The target is a cupin from a Rhodospirillaceae bacterium.

Target sequence: MKTVVLTLDEYLSWRSSEEDLCLRLTSGDTAAITISENGHDAQAIHLNIGSEIEIPAGQWFTIETLGIQTKITFNKDKFKETIAPHEWRPTPRSSALN

Starting minibinder: QRIIFNFNPEFASYLEARREYKRVLRAHLSMRSRDELLEYVKRNPEAFRQILRYARFFRGNPAFRRFARYIREIREVLREAQ

A model of the two together, with the target as the first chain:
Amino acid sequence: MKTVVLTLDEYLSWRSSEEDLCLRLTSGDTAAITISENGHDAQAIHLNIGSEIEIPAGQWFTIETLGIQTKITFNKDKFKETIAPHEWRPTPRSSALN
Amino acid sequence: QRIIFNFNPEFASYLEARREYKRVLRAHLSMRSRDELLEYVKRNPEAFRQILRYARFFRGNPAFRRFARYIREIREVLREAQ
């Protein structure tokens, strides 16, 4: 399983997966997960510790912490991703992790 | 715990409040006491008004608890700053 640790100044840049993903907040502060089908219309989801969210294949998402540190675990360790240009809105202003 | 905003003026306002919250949290990491926090609120009243507008969406966030603990005192400072 892939694990991502985000700190206050970091975010996971806009991306989509060719596979369905399940993301779990395994430790730390709440995450804001922003999702979009087209990179223009977006929803924000606040994910608390112990909670999960499913992201369908092809859906765009970006993740940032709403605190000091957040650990997110994906249900897969290898999957094909497409990373979007940073011009999409809304875009976090923290450092991107690629 | 899903917060659903379509792209509209309310979503833009939420994003601004989220950005201000993170800026304030970054500054707060260096603070050691209640009095230091309240002095920071006095210097940044508008930022805290924006953050508090959306406080309901931060319920359950451990990092937000450090502000929620003093919420009544923060609101009092904001009233005096108007």

All structures and changes in binding described here were predicted by computation, and none was measured.

The first variant combined Y14F, L25V and A63Q. Y14 had packed against target A44 and H46 and hydrogen-bonded to H46, L25 had rested on target G67, and A63 had met target D29 through packing and a backbone hydrogen bond. The calculation strongly disfavored the variant. No reliable pose emerged, so the lost tyrosine hydroxyl, the shorter valine and the bulkier glutamine all remained possible causes.

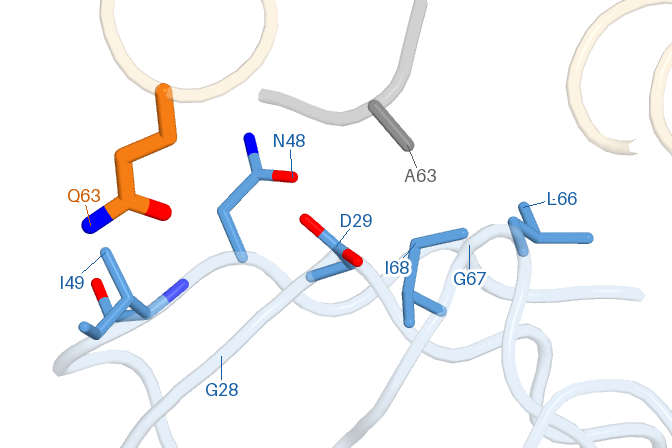
A63Q near target D29, laid onto the earlier pose, with the old side chain gray, the new one orange and target residues blue. Each close-up shows one of several predicted models, with close polar atoms joined by dashes; the text follows the consensus of the predictions, so the two can differ.

R18V came with R66M. R18 had lain against target A32, E64 and L66, forming a salt bridge with E64, while binder R66 had no steady contact. This pair came out far behind in the prediction. V18 only grazed E64 and L66, M66 found no partner, and the pose shifted, costing N-terminal packing. Valine probably lacked both the reach and the charge this site used.

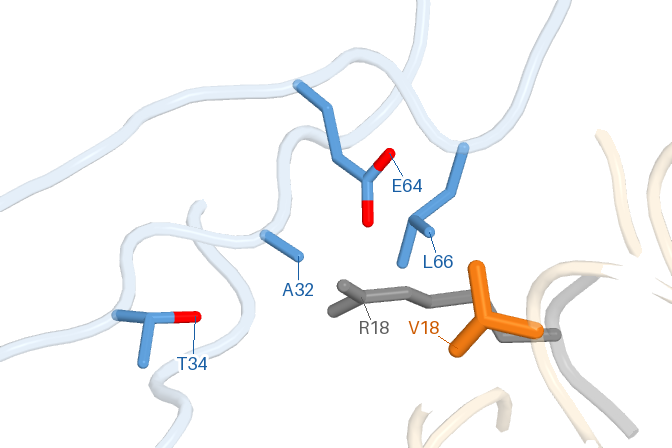
R18V with target A32, T34, E64 and L66.

Next were R2I, I3M and F58D. R2 had packed on target I45, I3 on target H46 while pairing backbones with A44, and F58 on target H46 and L66. The set was predicted to be damaging. In a shifted pose, I2 lost contact and M3 reached target G39, W60 and W88. D58 hydrogen-bonded to H46 but offered L66 no packing, perhaps a poor trade for an aromatic ring.

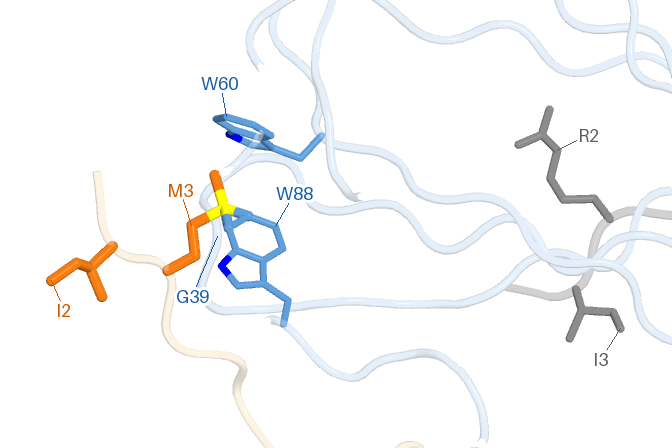
I3M and R2I with target G39, W60 and W88, the old binder laid onto the new pose.

I4E and N61T followed. I4 had touched target Q43, and N61 had packed on target T30 and hydrogen-bonded to the backbones of T30 and L66. The calculation disfavored the pair. The pose moved, E4 merely brushed target G39, and binder A63 left target D29. T61 kept the packing without the hydrogen bonds, suggesting that threonine could not stand in for the longer amide.

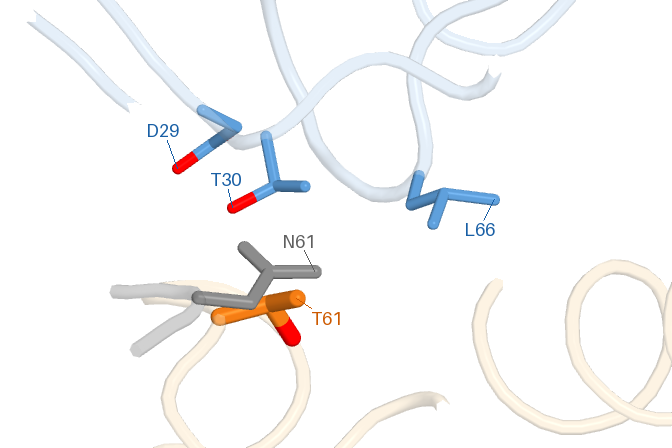
N61T with target D29, T30 and L66.

Another variant carried R2K, F57Y and R66E. R2 had leaned on target I45, the F57 backbone had hydrogen-bonded to target H46, and binder R66 had no lasting partner. These replacements were predicted to be tolerated, with no real gain, and the incumbent stayed. K2 and E66 made no steady contact, so the I45 packing seemed dispensable. Y57 kept the bond, which required no particular side chain.

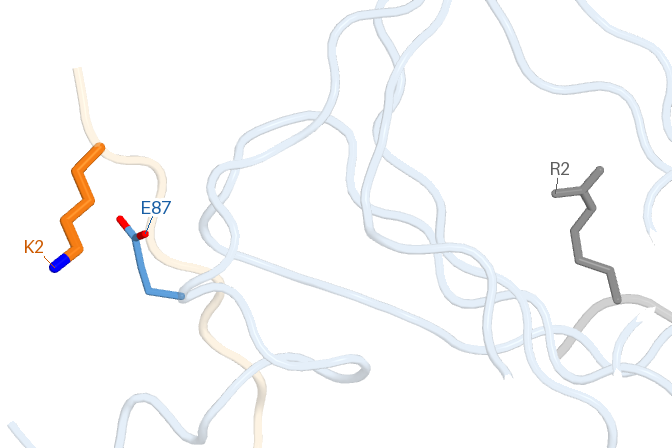
R2K near target E87, the old binder laid onto the new pose.

V24A and A27R altered first-helix positions that had no steady contact with the target. The variant came out ahead in the prediction and became the incumbent. Neither new residue engaged the target, so contacts did not explain the gain. Alanine favors helices more than valine does, which may have helped.

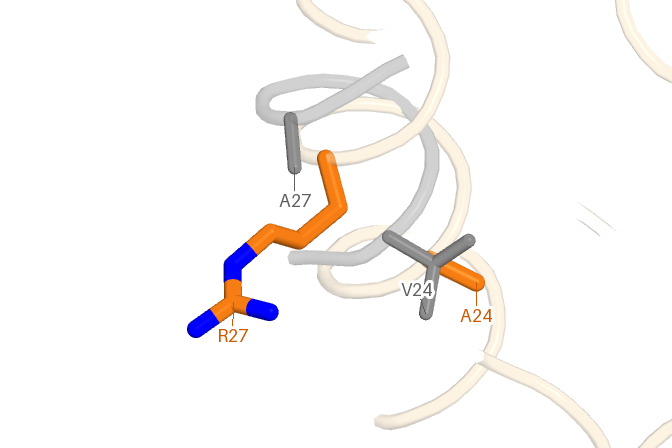
V24A and A27R, with no target residue close enough to draw.

E20L, F57L and N61T were then tried together. E20 had no regular partner, the F57 backbone had bonded to target H46, and N61 to the backbones of target T30 and L66. The prediction put this variant behind the incumbent. L20 reached target L97 and L57 kept its bond, but T61 offered only packing. Binder F58 also slipped off target L66, and A63 stopped packing on target D29. The missing amide was again a plausible cause.

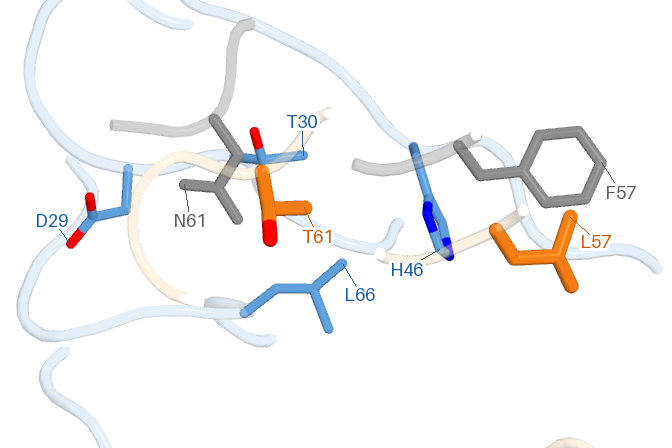
N61T and F57L with target D29, T30, H46 and L66.

R23E, F58V and P62S came next. R23 had no steady contact, F58 had covered target H46 and L66, and P62 had skimmed target D29 and T30. The combination was disfavored by the calculation. E23 grazed target P92 and S62 hydrogen-bonded to D29, but V58 lost contact. The pose shifted, breaking the bonds from binder F57 to H46 and from N61 to L66. Valine may have been too small to fill the ring's place.

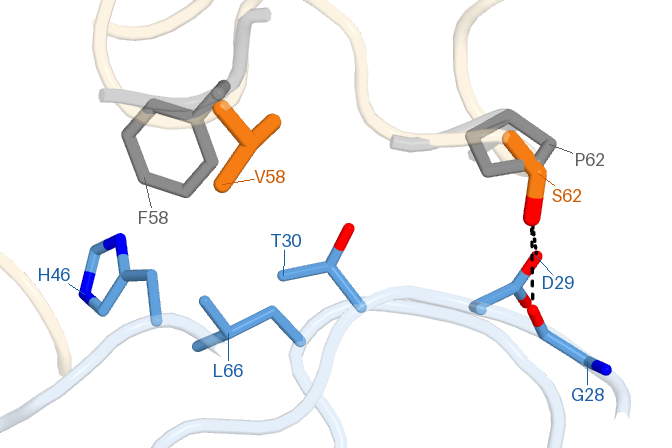
P62S and F58V with target G28, D29, T30, H46 and L66.

The following variant joined Q1M, I4R and F57L. In the incumbent, Q1 had only brushed target H46, I4 had packed on target Q43, and F57 had made its backbone bond to H46. The set was predicted to be advantageous, and all its replacements were carried forward. M1 and R4 touched H46 and Q43 only lightly, and L57 preserved the bond. These contacts offered no clear reason for the improvement.

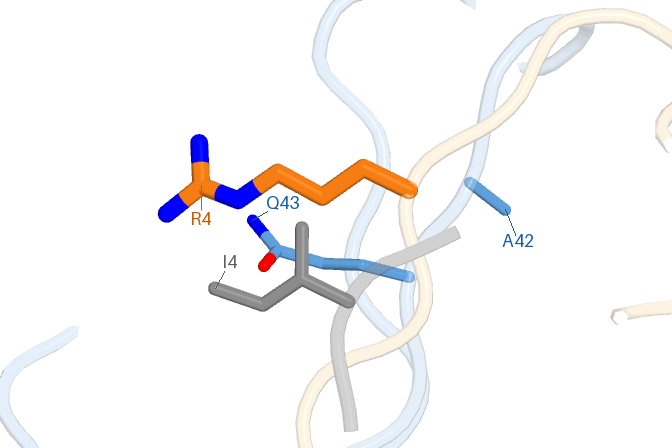
I4R with target A42 and Q43.

R4N was paired with R19L. R4 had grazed target Q43, and R19 had no consistent contact. The variant fell behind in the prediction. N4 still grazed Q43, and L19 gained packing on target L97, so the contacts left the decline unexplained. Losing positive charge against an acidic target was one possibility.

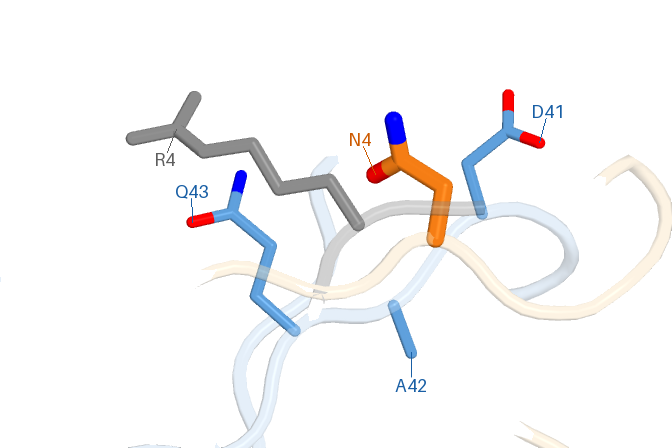
R4N with target D41, A42 and Q43.

R4S and L25Q replaced the arginine lightly touching target Q43 and the leucine seated on target G67. The calculation judged them highly damaging. The pose changed, leaving S4 without steady contact and Q25 just reaching target L66. Glycine exposes a flat stretch of backbone, which leucine probably covered better than a polar side chain could.

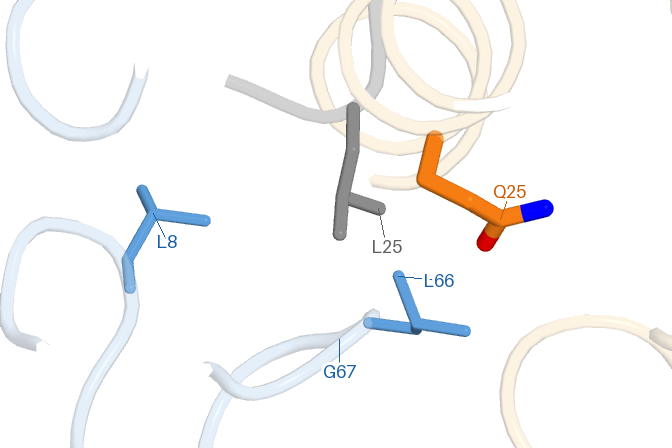
L25Q with target L8, L66 and G67.

N6R, N61D and R66V were tested as a group. N6 had packed on target D41, N61 had bonded to the backbones of target T30 and L66, and binder R66 had brushed target I68. The group came out far behind in the prediction. With no dependable pose, any explanation was tentative, but aspartate cannot donate hydrogen bonds to backbone carbonyls as asparagine can.

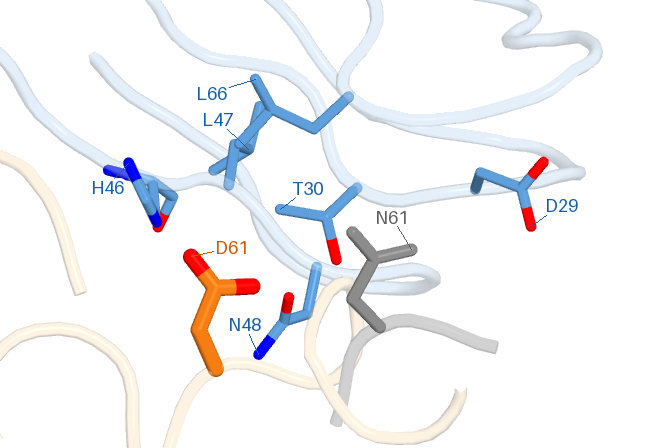
N61D with target D29, T30, H46 and L66, laid onto the earlier pose.

M1L and L57M changed residues beside target H46, which M1 had grazed and the L57 backbone had hydrogen-bonded. The calculation heavily disfavored this variant. L1 had no steady contact, M57 lost the bond, and binder I3 settled on target G39 and W60 in a shifted pose. These mild replacements may have disturbed how the backbone sat against H46.

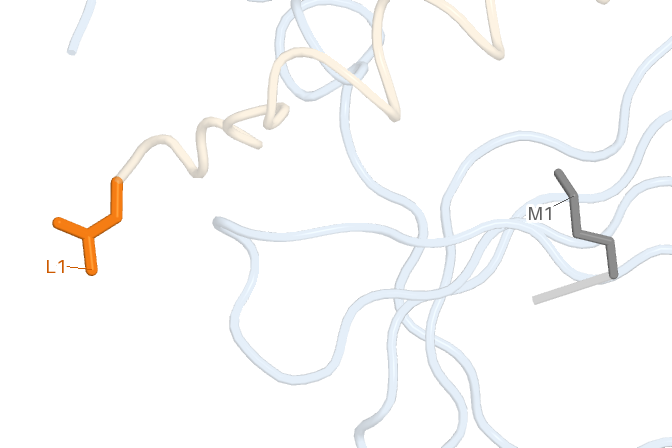
M1L, the old binder laid onto the new pose, with no target residue close enough to draw.

Then came F11M, L57Y and G60S. F11 had spanned target A42, Q43 and A44, L57 had bonded to target H46, and G60 had skimmed target T30 and N48. A large loss of binding was predicted. Y57 and S60 kept those contacts, but M11 lost A44, the pose moved, and binder N61 lost its bond to T30. Since Y57 had been tolerated earlier, the loss of the ring or of glycine's flexibility seemed likelier causes.

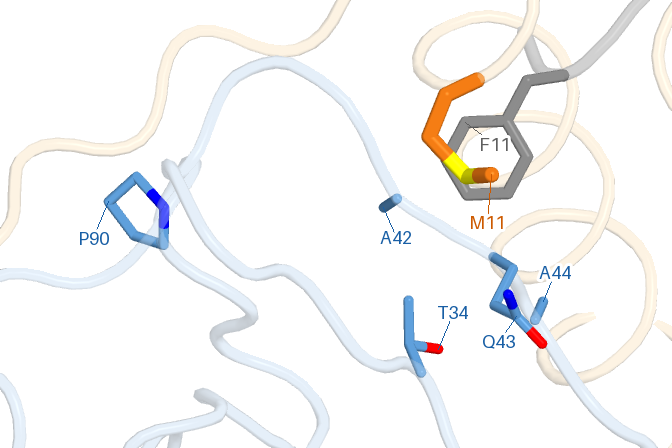
F11M with target T34, A42, Q43, A44 and P90.

E20L and R23E were combined at first-helix positions lacking steady target contacts. The calculation favored the pair, which entered the incumbent. Neither new side chain engaged the target, so any benefit was presumably indirect. Each had appeared in a disfavored variant, where the accompanying replacements may have done the harm.

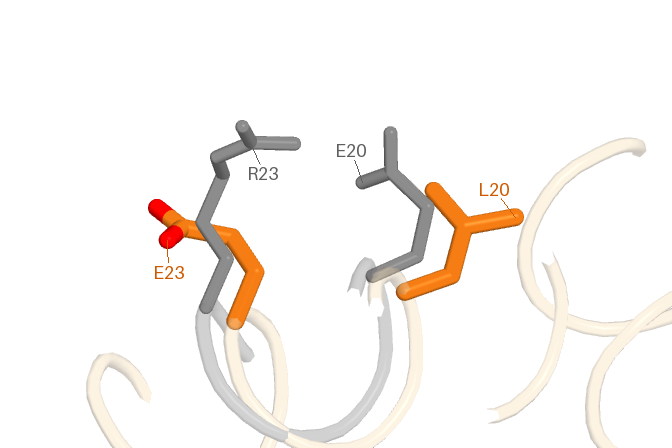
R23E and E20L, with no target residue close enough to draw.

N8R was tried with N61T. Binder N8 had no steady contact, whereas N61 had held the backbones of target T30 and L66. The result was predicted to be severely damaging, and the incumbent stood. R8 found no partner, T61 again lacked the hydrogen bonds, and binder F58 and A63 lost their packing on target L66 and D29. The recurring pattern implicated threonine, though it was never tested alone.

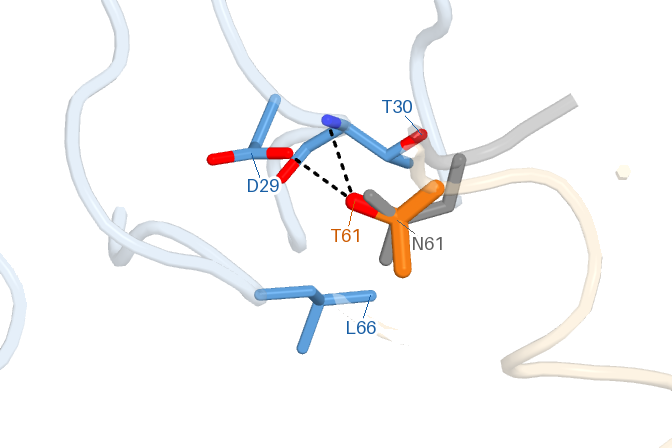
N61T beside target D29, T30 and L66.

The best design carried Q1M, I4R, E20L, R23E, V24A, A27R and F57L, and came out far ahead of the start in the prediction, with a confidently modelled interface.

Final sequence: MRIRFNFNPEFASYLEARRLYKEALRRHLSMRSRDELLEYVKRNPEAFRQILRYARLFRGNPAFRRFARYIREIREVLREAQ

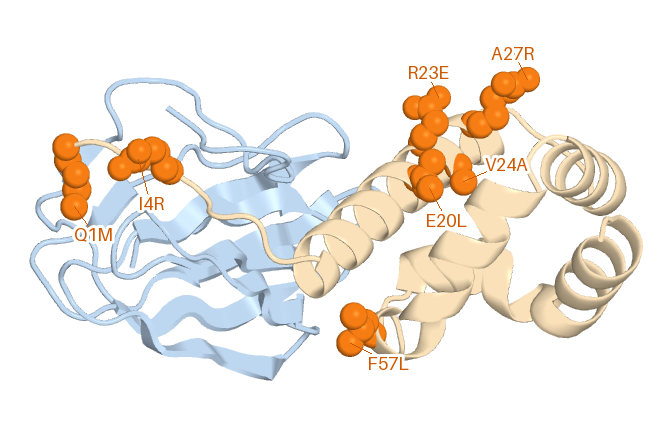
The final complex, with the target pale blue, the binder pale orange and side chains that differ from the start as orange spheres.

The predictions favored preserving the central contacts while varying the periphery, although no replacement was tested singly. On the first helix, that meant an aromatic F11 over target A42 to A44, Y14 hydrogen-bonded to target H46, and a long, positive R18 at target E64. In the final model, binder K22 also paired with target E64, R26 with target D9, and Y21 bonded to the target L66 backbone, while nonpolar L25 and L29 covered the target G67 and I68 patch.

Further along, the calculation favored a backbone bond from binder position 57 to target H46, an aromatic F58 over target H46 and L66, the N61 amide at the target T30 and L66 backbones, and a small A63 beside target D29. The final N-terminal loop paired backbones with target G39 and H40 and packed nonpolar side chains on target W14, W60 and W88, though similar contacts had not rescued disfavored variants.

The predictions argued against shrinking or removing the anchoring side chains, putting polar residues at binder positions 25 or 58, or replacing N61. New contacts with target L97 brought no evident benefit, and the predicted gains came from the N-terminal loop, position 57 and first-helix positions away from the target, changed in groups.